Biochemist: Which surface does this 81-residue minibinder cover? Its target is a TraR/DksA family transcriptional regulator from Actinomycetes.

The target sequence is: MTEQTVEQLLAAERAGTMQQIADLSRDLGGIIDASALVATDDEHDPEGSTIAFERAQVTALLTRARTRLEELDRALERLRTGDYGVCEGCGQPIAAERLAVRPSATMCITCASAVRR

The starting binder is: SAMELIDQARTILIKIVDEKELHPEKAPEFDELRIKGREIAALAKAVRAATNESPESLNAKKREIRKLLKELQAAVAKVSQ

Predicted structure:
Amino acid sequence: MTEQTVEQLLAAERAGTMQQIADLSRDLGGIIDASALVATDDEHDPEGSTIAFERAQVTALLTRARTRLEELDRALERLRTGDYGVCEGCGQPIAAERLAVRPSATMCITCASAVRR
Amino acid sequence: SAMELIDQARTILIKIVDEKELHPEKAPEFDELRIKGREIAALAKAVRAATNESPESLNAKKREIRKLLKELQAAVAKVSQ
């Protein structure tokens, strides 16, 4: 895969992530507006759906999308500098299949697992 | 939400690829699970993109996708044992 083709894939993933951030930000604004109109209920919602639960869920998704955007920006910079696809932990190539599902990966799975534990 | 289901499918797909690398002797099993994961992700994206469906129909599809994701996650865990 050429450098230009990888750049195109990363840019497309970045554009999609920016759209997700825009959509989630709009959803969060709507949930906040709705919470201003509804008092918190003392009774359980047996279906597990509440304004507070929905707000927390959208906030978590938004945080994850923003983190992914930052990672994609770093991946594009690494591509420009010639470091893309090289594990920062061990210096070995990152598996192509891993980069296909996680284009922003900076470590192979072995090194990434060691850092978590 | 449909975005939650898309995010869950992405997370499971990453897990499948990583487990395959850690357990190369089980690659065919993980490849089969990855195919299922991509199909579920496509269903979740289709639900998000829907513009002309009743809330009842969309909620039923979300419930089915949630069930499929739970089954896939369990299957991944079993292959990884």
């Amino acid at each position: 895969m050429t450098e230009q083709t990888v750049e195109q894939l990363l840019a497309a993933e970045r554009a999609g992530t920016m759209q997700q951030i825009a959509d989630l930000s709009r959803d969060l604004g709507g949930i906040i507006d709705a919470s201003a109109l509804v008092a918190t209920d003392d009774e359980h919602d047996p279906e597990g759906s509440t304004i507070a639960f929905e707000r927390a869920q959208v906030t978590a998704l938004l945080t994850r999308a923003r983190t992914r955007l930052e990672e994609l920006d770093r991946a594009l910079e690494r591509l420009r500098t010639g470091d893309y696809g090289v594990c920062e932990g061990c210096g070995q190539p990152i598996a192509a299949e891993r980069l296909a599902v996680r284009p922003s990966a900076t470590m192979c799975i072995t090194c990434a697992s060691a850092v978590r534990r | 939400s449909a975005m939650e289901l898309i995010d869950q499918a992405r997370t499971i797909l990453i897990k499948i690829v990583d487990e395959k690398e850690l357990h190369p002797e089980k690659a065919p099993e993980f490849d089969e699970l990855r195919i299922k994961g991509r199909e579920i992700a496509a269903l979740a994206k289709a639900v998000r993109a829907a513009t002309n469906e009743s809330p009842e129909s969309l909620n039923a599809k979300k419930r089915e996708i949630r069930k499929l994701l739970k089954e896939l996650q369990a299957a991944v865990a079993k292959v990884s044992q």

Structural biologist: It covers a mostly helical surface where charged and nonpolar side chains mix. The binder's first helix runs from target Asp23 and Leu24, past Leu61 and Arg64, to Glu97, Arg98, Val101 and Ile109, while its second helix adds salt bridges. All structures and outcomes here are computed, not measured. Each mutant is compared with the reference, meaning the best design so far.

Biochemist: What's the binding outcome of E21D?

Structural biologist: A large predicted reduction. Binder Glu21, late in the first helix, rests against target Ile109. Aspartate keeps the charge but is one methylene shorter, so it may fall short of that residue. The mutant has no reliable placement on the target, which leaves this an inference.

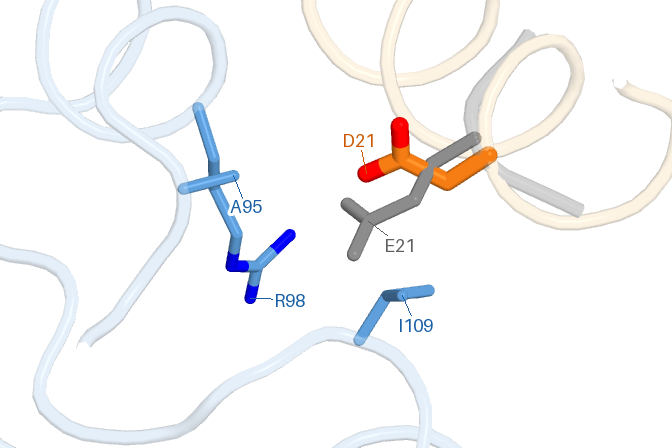
E21D is shown with the old side chain in gray, the new one in orange, and target Ala95, Arg98 and Ile109 in blue. Only one of the repeated predictions is pictured each time, with dashes for its possible hydrogen bonds; some don't hold up in repeat predictions, and the text doesn't count them.

Biochemist: If we swap in M3D, V17A and I35A, does the binder hold on any differently?

Structural biologist: Yes, it is predicted to lose much of its hold. Binder Met3 lies against target Asp23 and Leu24, and binder Val17 against Glu97, Arg98 and Val101; Ile35, in the binder's second helix, makes no consistent contact. No dependable complex emerges. Repulsion from target Asp23 and the loss of nonpolar bulk could both contribute.

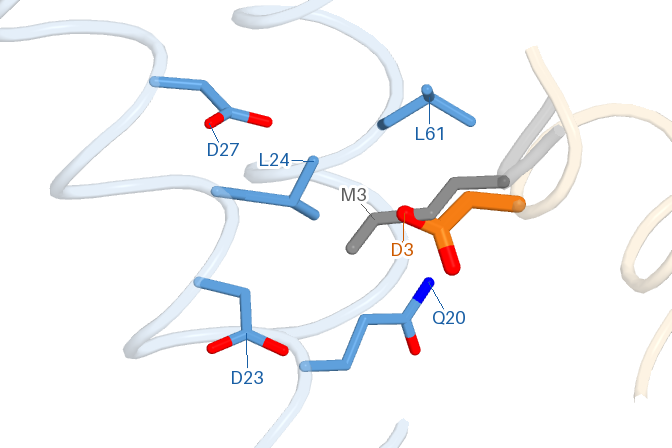
M3D is shown with target Gln20, Asp23, Leu24, Asp27 and Leu61.

Biochemist: Should I expect R10W with V17N to boost binding?

Structural biologist: No, expect a steep decline. Tryptophan removes binder Arg10's positive charge near target Arg68 but adds bulk, while asparagine puts a polar amide where binder Val17 meets target Val101. The docking becomes uncertain, and either substitution could be responsible.

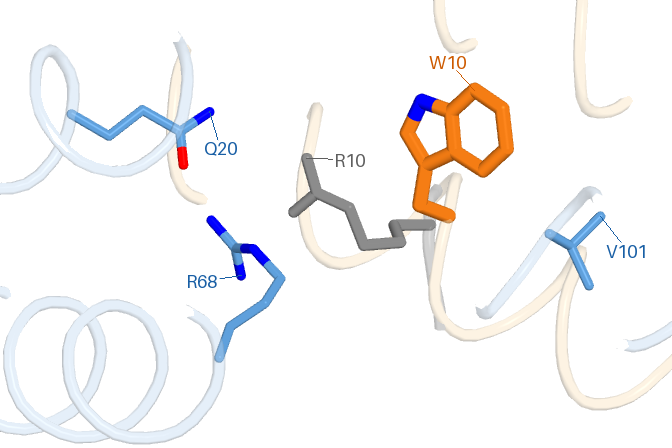
R10W is overlaid on the reference pose, with target Gln20, Arg68 and Val101.

Biochemist: Tell me whether E4M, T11I and K20L together affect binding.

Structural biologist: They seem to: predicted binding weakens greatly. In the reference, binder Glu4 and Thr11 hydrogen-bond to target Gln57 and Arg64 respectively, and binder Lys20 forms a salt bridge with target Glu97. The nonpolar replacements cannot reproduce those bonds, and the model finds no convincing alternative. Their separate costs are unresolved.

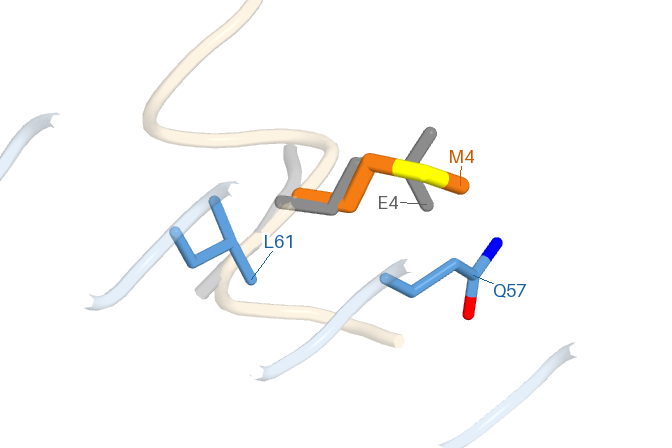
E4M is shown with target Gln57 and Leu61.

Biochemist: What's the outcome of L22A?

Structural biologist: A large reduction in computed binding. Binder Leu22, near the first helix's end, contacts target Ile109. Alanine's methyl group is probably too small to cover that hydrophobic side chain, though the mutant's position is too uncertain to check.

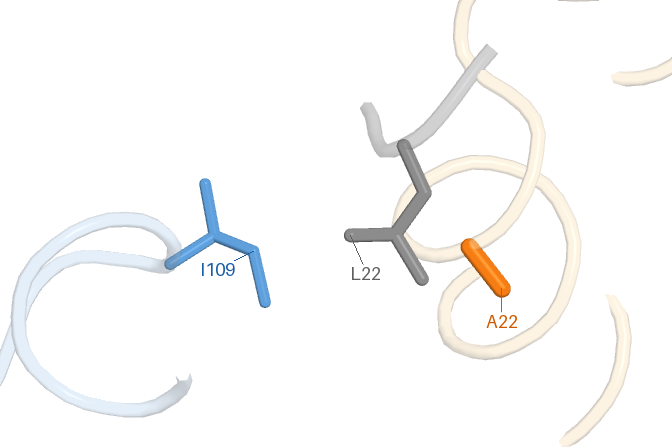
L22A is shown with target Ile109.

Biochemist: With L22F, D31K and R48P, does the binder hold on differently?

Structural biologist: Yes, its modelled hold is far weaker, with no settled pose. Phenylalanine changes the shape facing target Ile109. In the second helix, proline removes binder Arg48's salt bridge to target Asp23 and may disrupt the backbone. Replacing binder Asp31 with lysine could relieve repulsion from target Glu97, but any benefit is hidden.

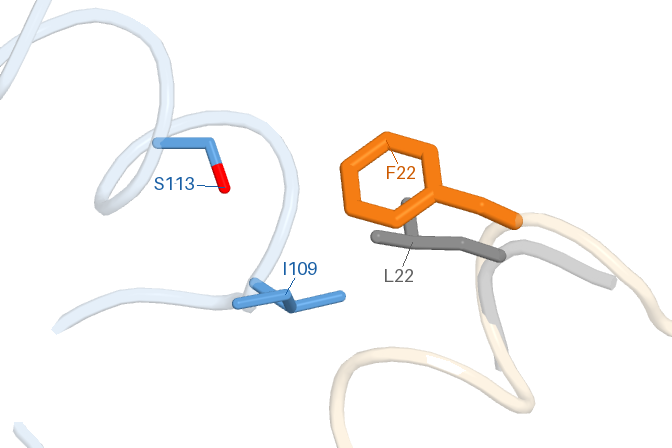
L22F is overlaid on the reference pose, with target Ile109 and Ser113.

Biochemist: Should I expect a boost from I14M?

Structural biologist: No, expect a decline. Binder Ile14, midway along the first helix, sits against target Val101 and Arg102. Methionine touches both too, and binder Asp18 gains a salt bridge to Arg102, so the contacts don't explain the loss. Perhaps the stiffer, branched isoleucine fits better.

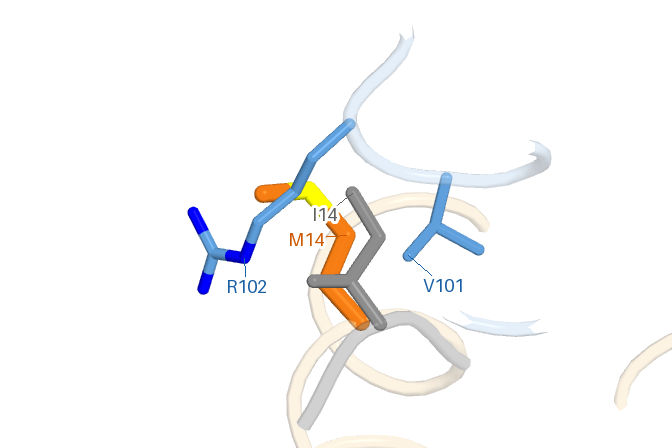
I14M is shown with target Val101 and Arg102.

Biochemist: Tell me whether D7E with D18E affects binding.

Structural biologist: It seems to: predicted binding weakens sharply. Binder Asp7 pairs with target Arg64 and touches Leu61; binder Asp18 pairs with target Arg98 and touches Ile109. Both charges survive, yet the complex becomes ill-defined, suggesting that at least one site cannot accommodate the extra length.

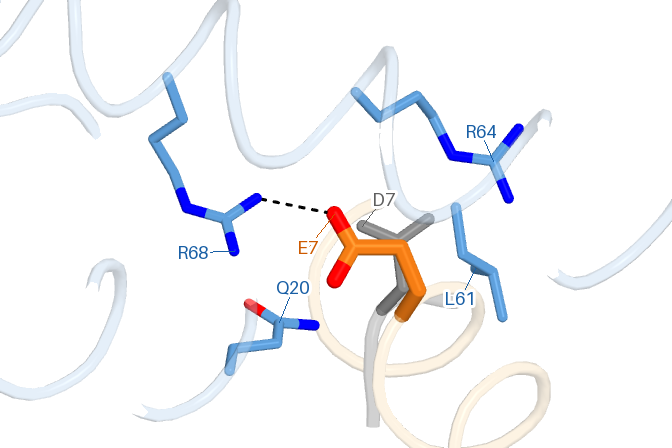
D7E is shown with target Gln20, Leu61, Arg64 and Arg68.

Biochemist: What's the binding outcome of T11I alone?

Structural biologist: No meaningful shift is predicted, so the reference keeps Thr11. Isoleucine loses the hydrogen bond to target Arg64 and only grazes it, while binder Met3 gains contact with target Gln20. That bond appears dispensable, so T11I alone is unlikely to explain the earlier triple mutant's drop.

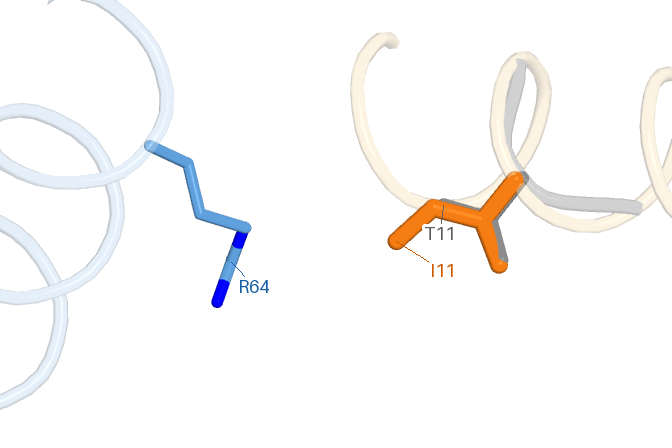
T11I is shown with target Arg64.

Biochemist: If we swap in E21D and R34H, does the hold change?

Structural biologist: Yes, it loosens greatly in the prediction, leaving no trustworthy pose. Binder Arg34, in the second helix, forms a salt bridge with target Glu97 that a mostly neutral histidine is unlikely to keep. But shortening binder Glu21 beside target Ile109 is already costly alone, so this says little about R34H.

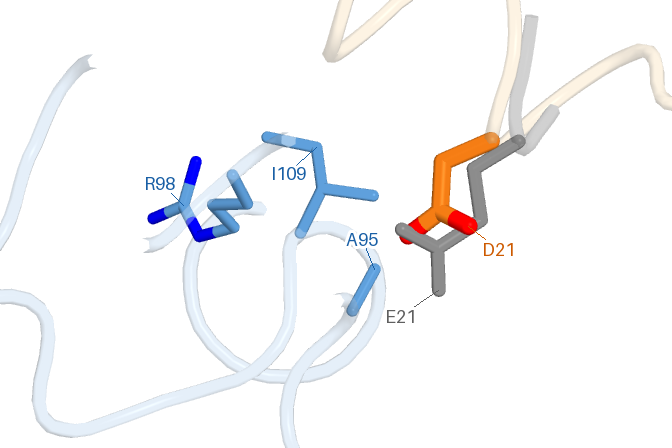
E21D is shown with target Ala95, Arg98 and Ile109.

Biochemist: Should I expect D18H to boost binding?

Structural biologist: No, expect a large decline. Histidine removes the negative charge that binder Asp18 offers target Arg98 and brings a ring beside Ile109. The new contacts cannot be assigned reliably, but lost attraction and crowding are both plausible.

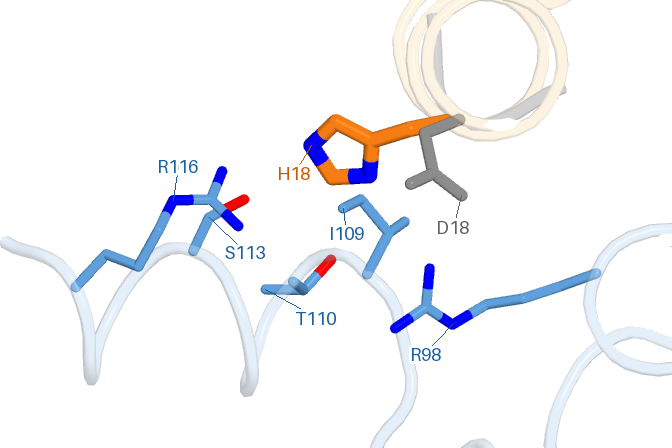
D18H is overlaid on the reference pose, with target Arg98, Ile109, Thr110, Ser113 and Arg116.

Biochemist: Tell me whether L22H affects binding.

Structural biologist: It seems to: modelled binding weakens severely, and the binder's placement is unclear. A polar ring probably suits target Ile109 less than leucine does. Together with L22A, this suggests that both size and hydrophobicity matter here.

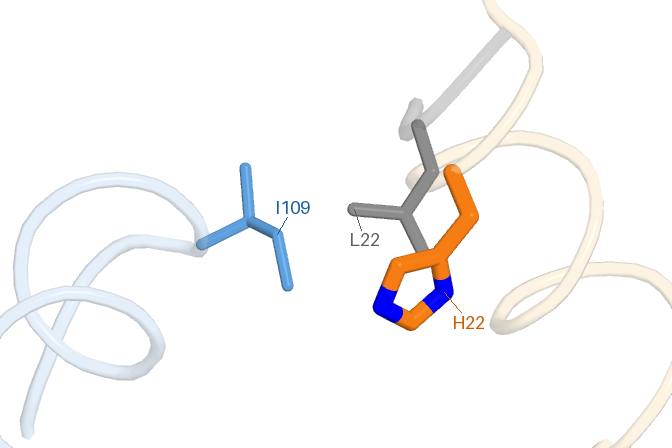
L22H is shown with target Ile109.

Biochemist: What's the outcome of E21R with R48M?

Structural biologist: A large predicted reduction, without a well-defined complex. Arginine lengthens the binder side chain at target Ile109 and brings positive charge toward target Arg98. Methionine gives up the salt bridge to target Asp23. I can't apportion the loss between them.

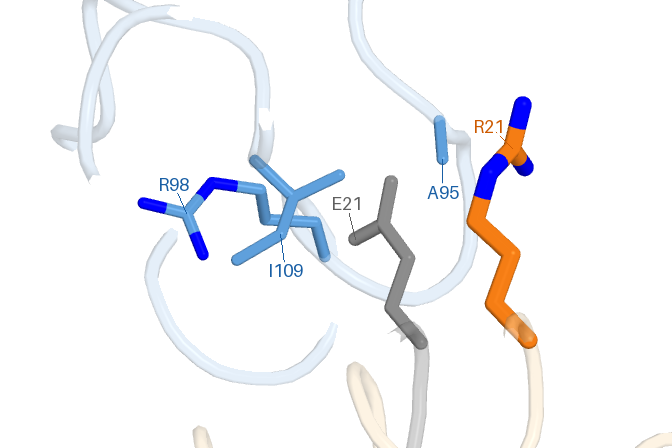
E21R is shown with target Ala95, Arg98 and Ile109.

Biochemist: If we swap in E4L, does the binder hold on any differently?

Structural biologist: Yes, it is predicted to hold on better. Binder Glu4, early in the first helix, touches and hydrogen-bonds to target Gln57; leucine instead settles against target Leu61. Burying two leucines together probably repays the lost bond. This mutant replaces the starting design as the reference.

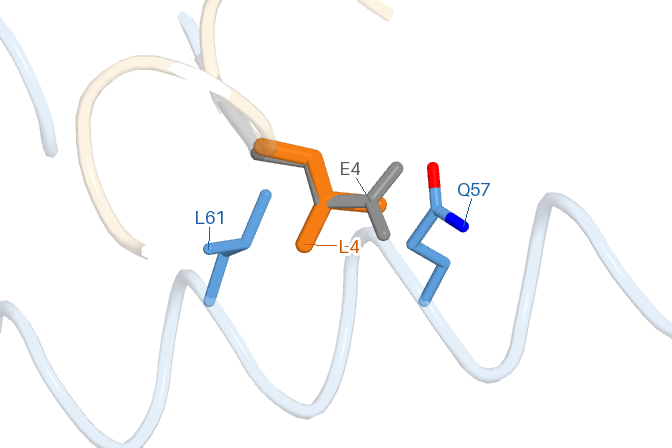
E4L is shown with target Gln57 and Leu61.

Biochemist: Should I expect a boost from adding A9S, A41G and R48H?

Structural biologist: Yes, a boost is predicted. Binder His48 hydrogen-bonds to target Asp23, replacing arginine's salt bridge. Binder positions 9 and 41, in the first and second helices, have no lasting target contact before or after. The compact histidine may fit better, but indirect effects of the others remain possible. All three enter the reference.

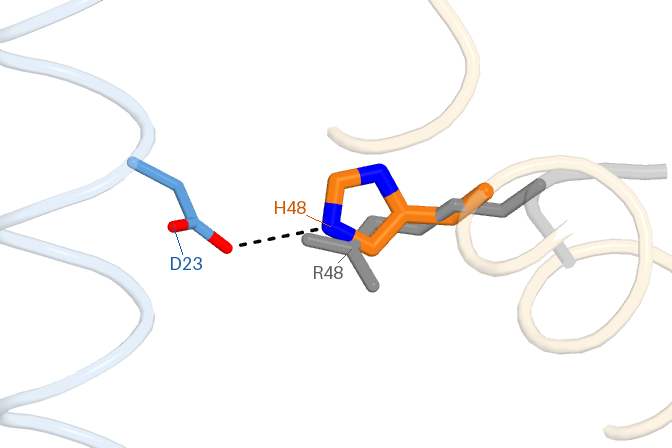
R48H is shown with target Asp23.

Biochemist: Tell me whether K20E with E21A affects binding.

Structural biologist: It seems to: computed binding weakens greatly, so the reference stays. Binder Lys20's salt bridge to target Glu97 disappears, and the like-charged glutamate finds no stable partner. Binder Ala21 still touches target Ile109, and binder Asp18 gains a bridge to target Arg102. Charge reversal is a plausible cause, although trimming Glu21 may also matter.

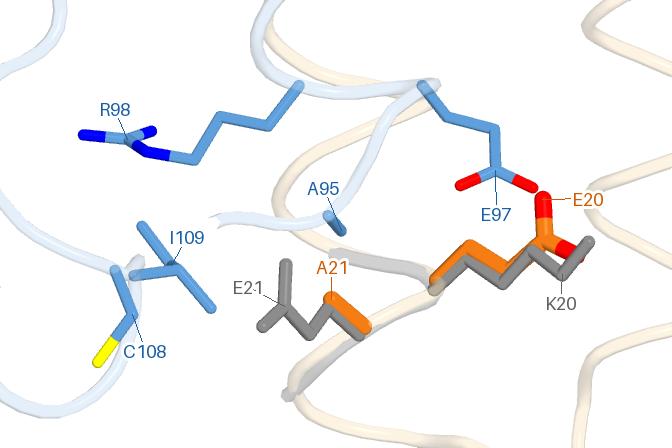
E21A and K20E are shown with target Ala95, Glu97, Arg98, Cys108 and Ile109.

Biochemist: What's the binding outcome of R34I with G37A?

Structural biologist: A predicted improvement, and both join the reference. Binder Arg34's bridge to target Glu97 goes, and neither new second-helix residue consistently touches the target. Meanwhile, binder Leu13 gains contact with target Val101, and binder Val17 loses contact with target Arg98. Alanine may steady the helix better than glycine, or the pair may shift how the helices pack; neither is tested alone.

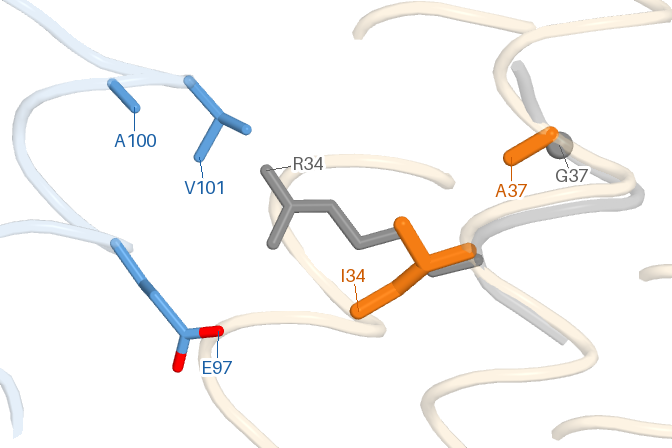
R34I and G37A are shown with target Glu97, Ala100 and Val101.

Biochemist: Which design comes out best overall?

Structural biologist: The one carrying E4L, A9S, R34I, G37A, A41G and R48H. Its predicted binding is far better than the starting design's, and its interface is modelled with confidence.

Its sequence is: SAMLLIDQSRTILIKIVDEKELHPEKAPEFDELIIKAREIGALAKAVHAATNESPESLNAKKREIRKLLKELQAAVAKVSQ

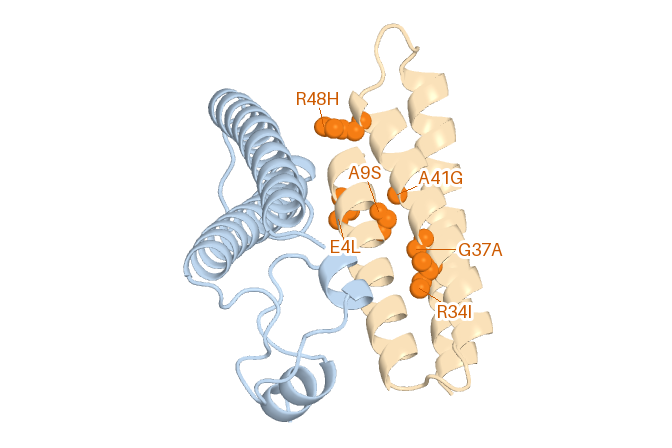
The whole final complex is shown with the target pale blue, the binder pale orange, and side chains that differ from the start as orange spheres.

Biochemist: So what does this target want from a binder?

Structural biologist: The predictions favor an interface carried by the first helix, with nonpolar side chains meeting the target's nonpolar patches. That means binder Leu4 against target Leu61, branched Ile14 against target Val101 and Arg102, and Leu22 against target Ile109. Binder Met3, Leu13 and Val17 add packing, though their individual worth is untested.

Around these, they favor keeping binder Asp7, Asp18 and Lys20 opposite target Arg64, Arg98 and Glu97 respectively, with binder Glu21 long enough to reach target Ile109. The binder has more latitude at position 11 and in the second helix, where the favored combinations give up both arginine salt bridges and retain a hydrogen bond from His48 to target Asp23.

On the binder, they argue against shortening Glu21, making position 22 small or polar, and putting methionine at 14 or histidine at 18. Combined substitutions also caution against lengthening both interface aspartates or placing acids opposite target Asp23 and Glu97.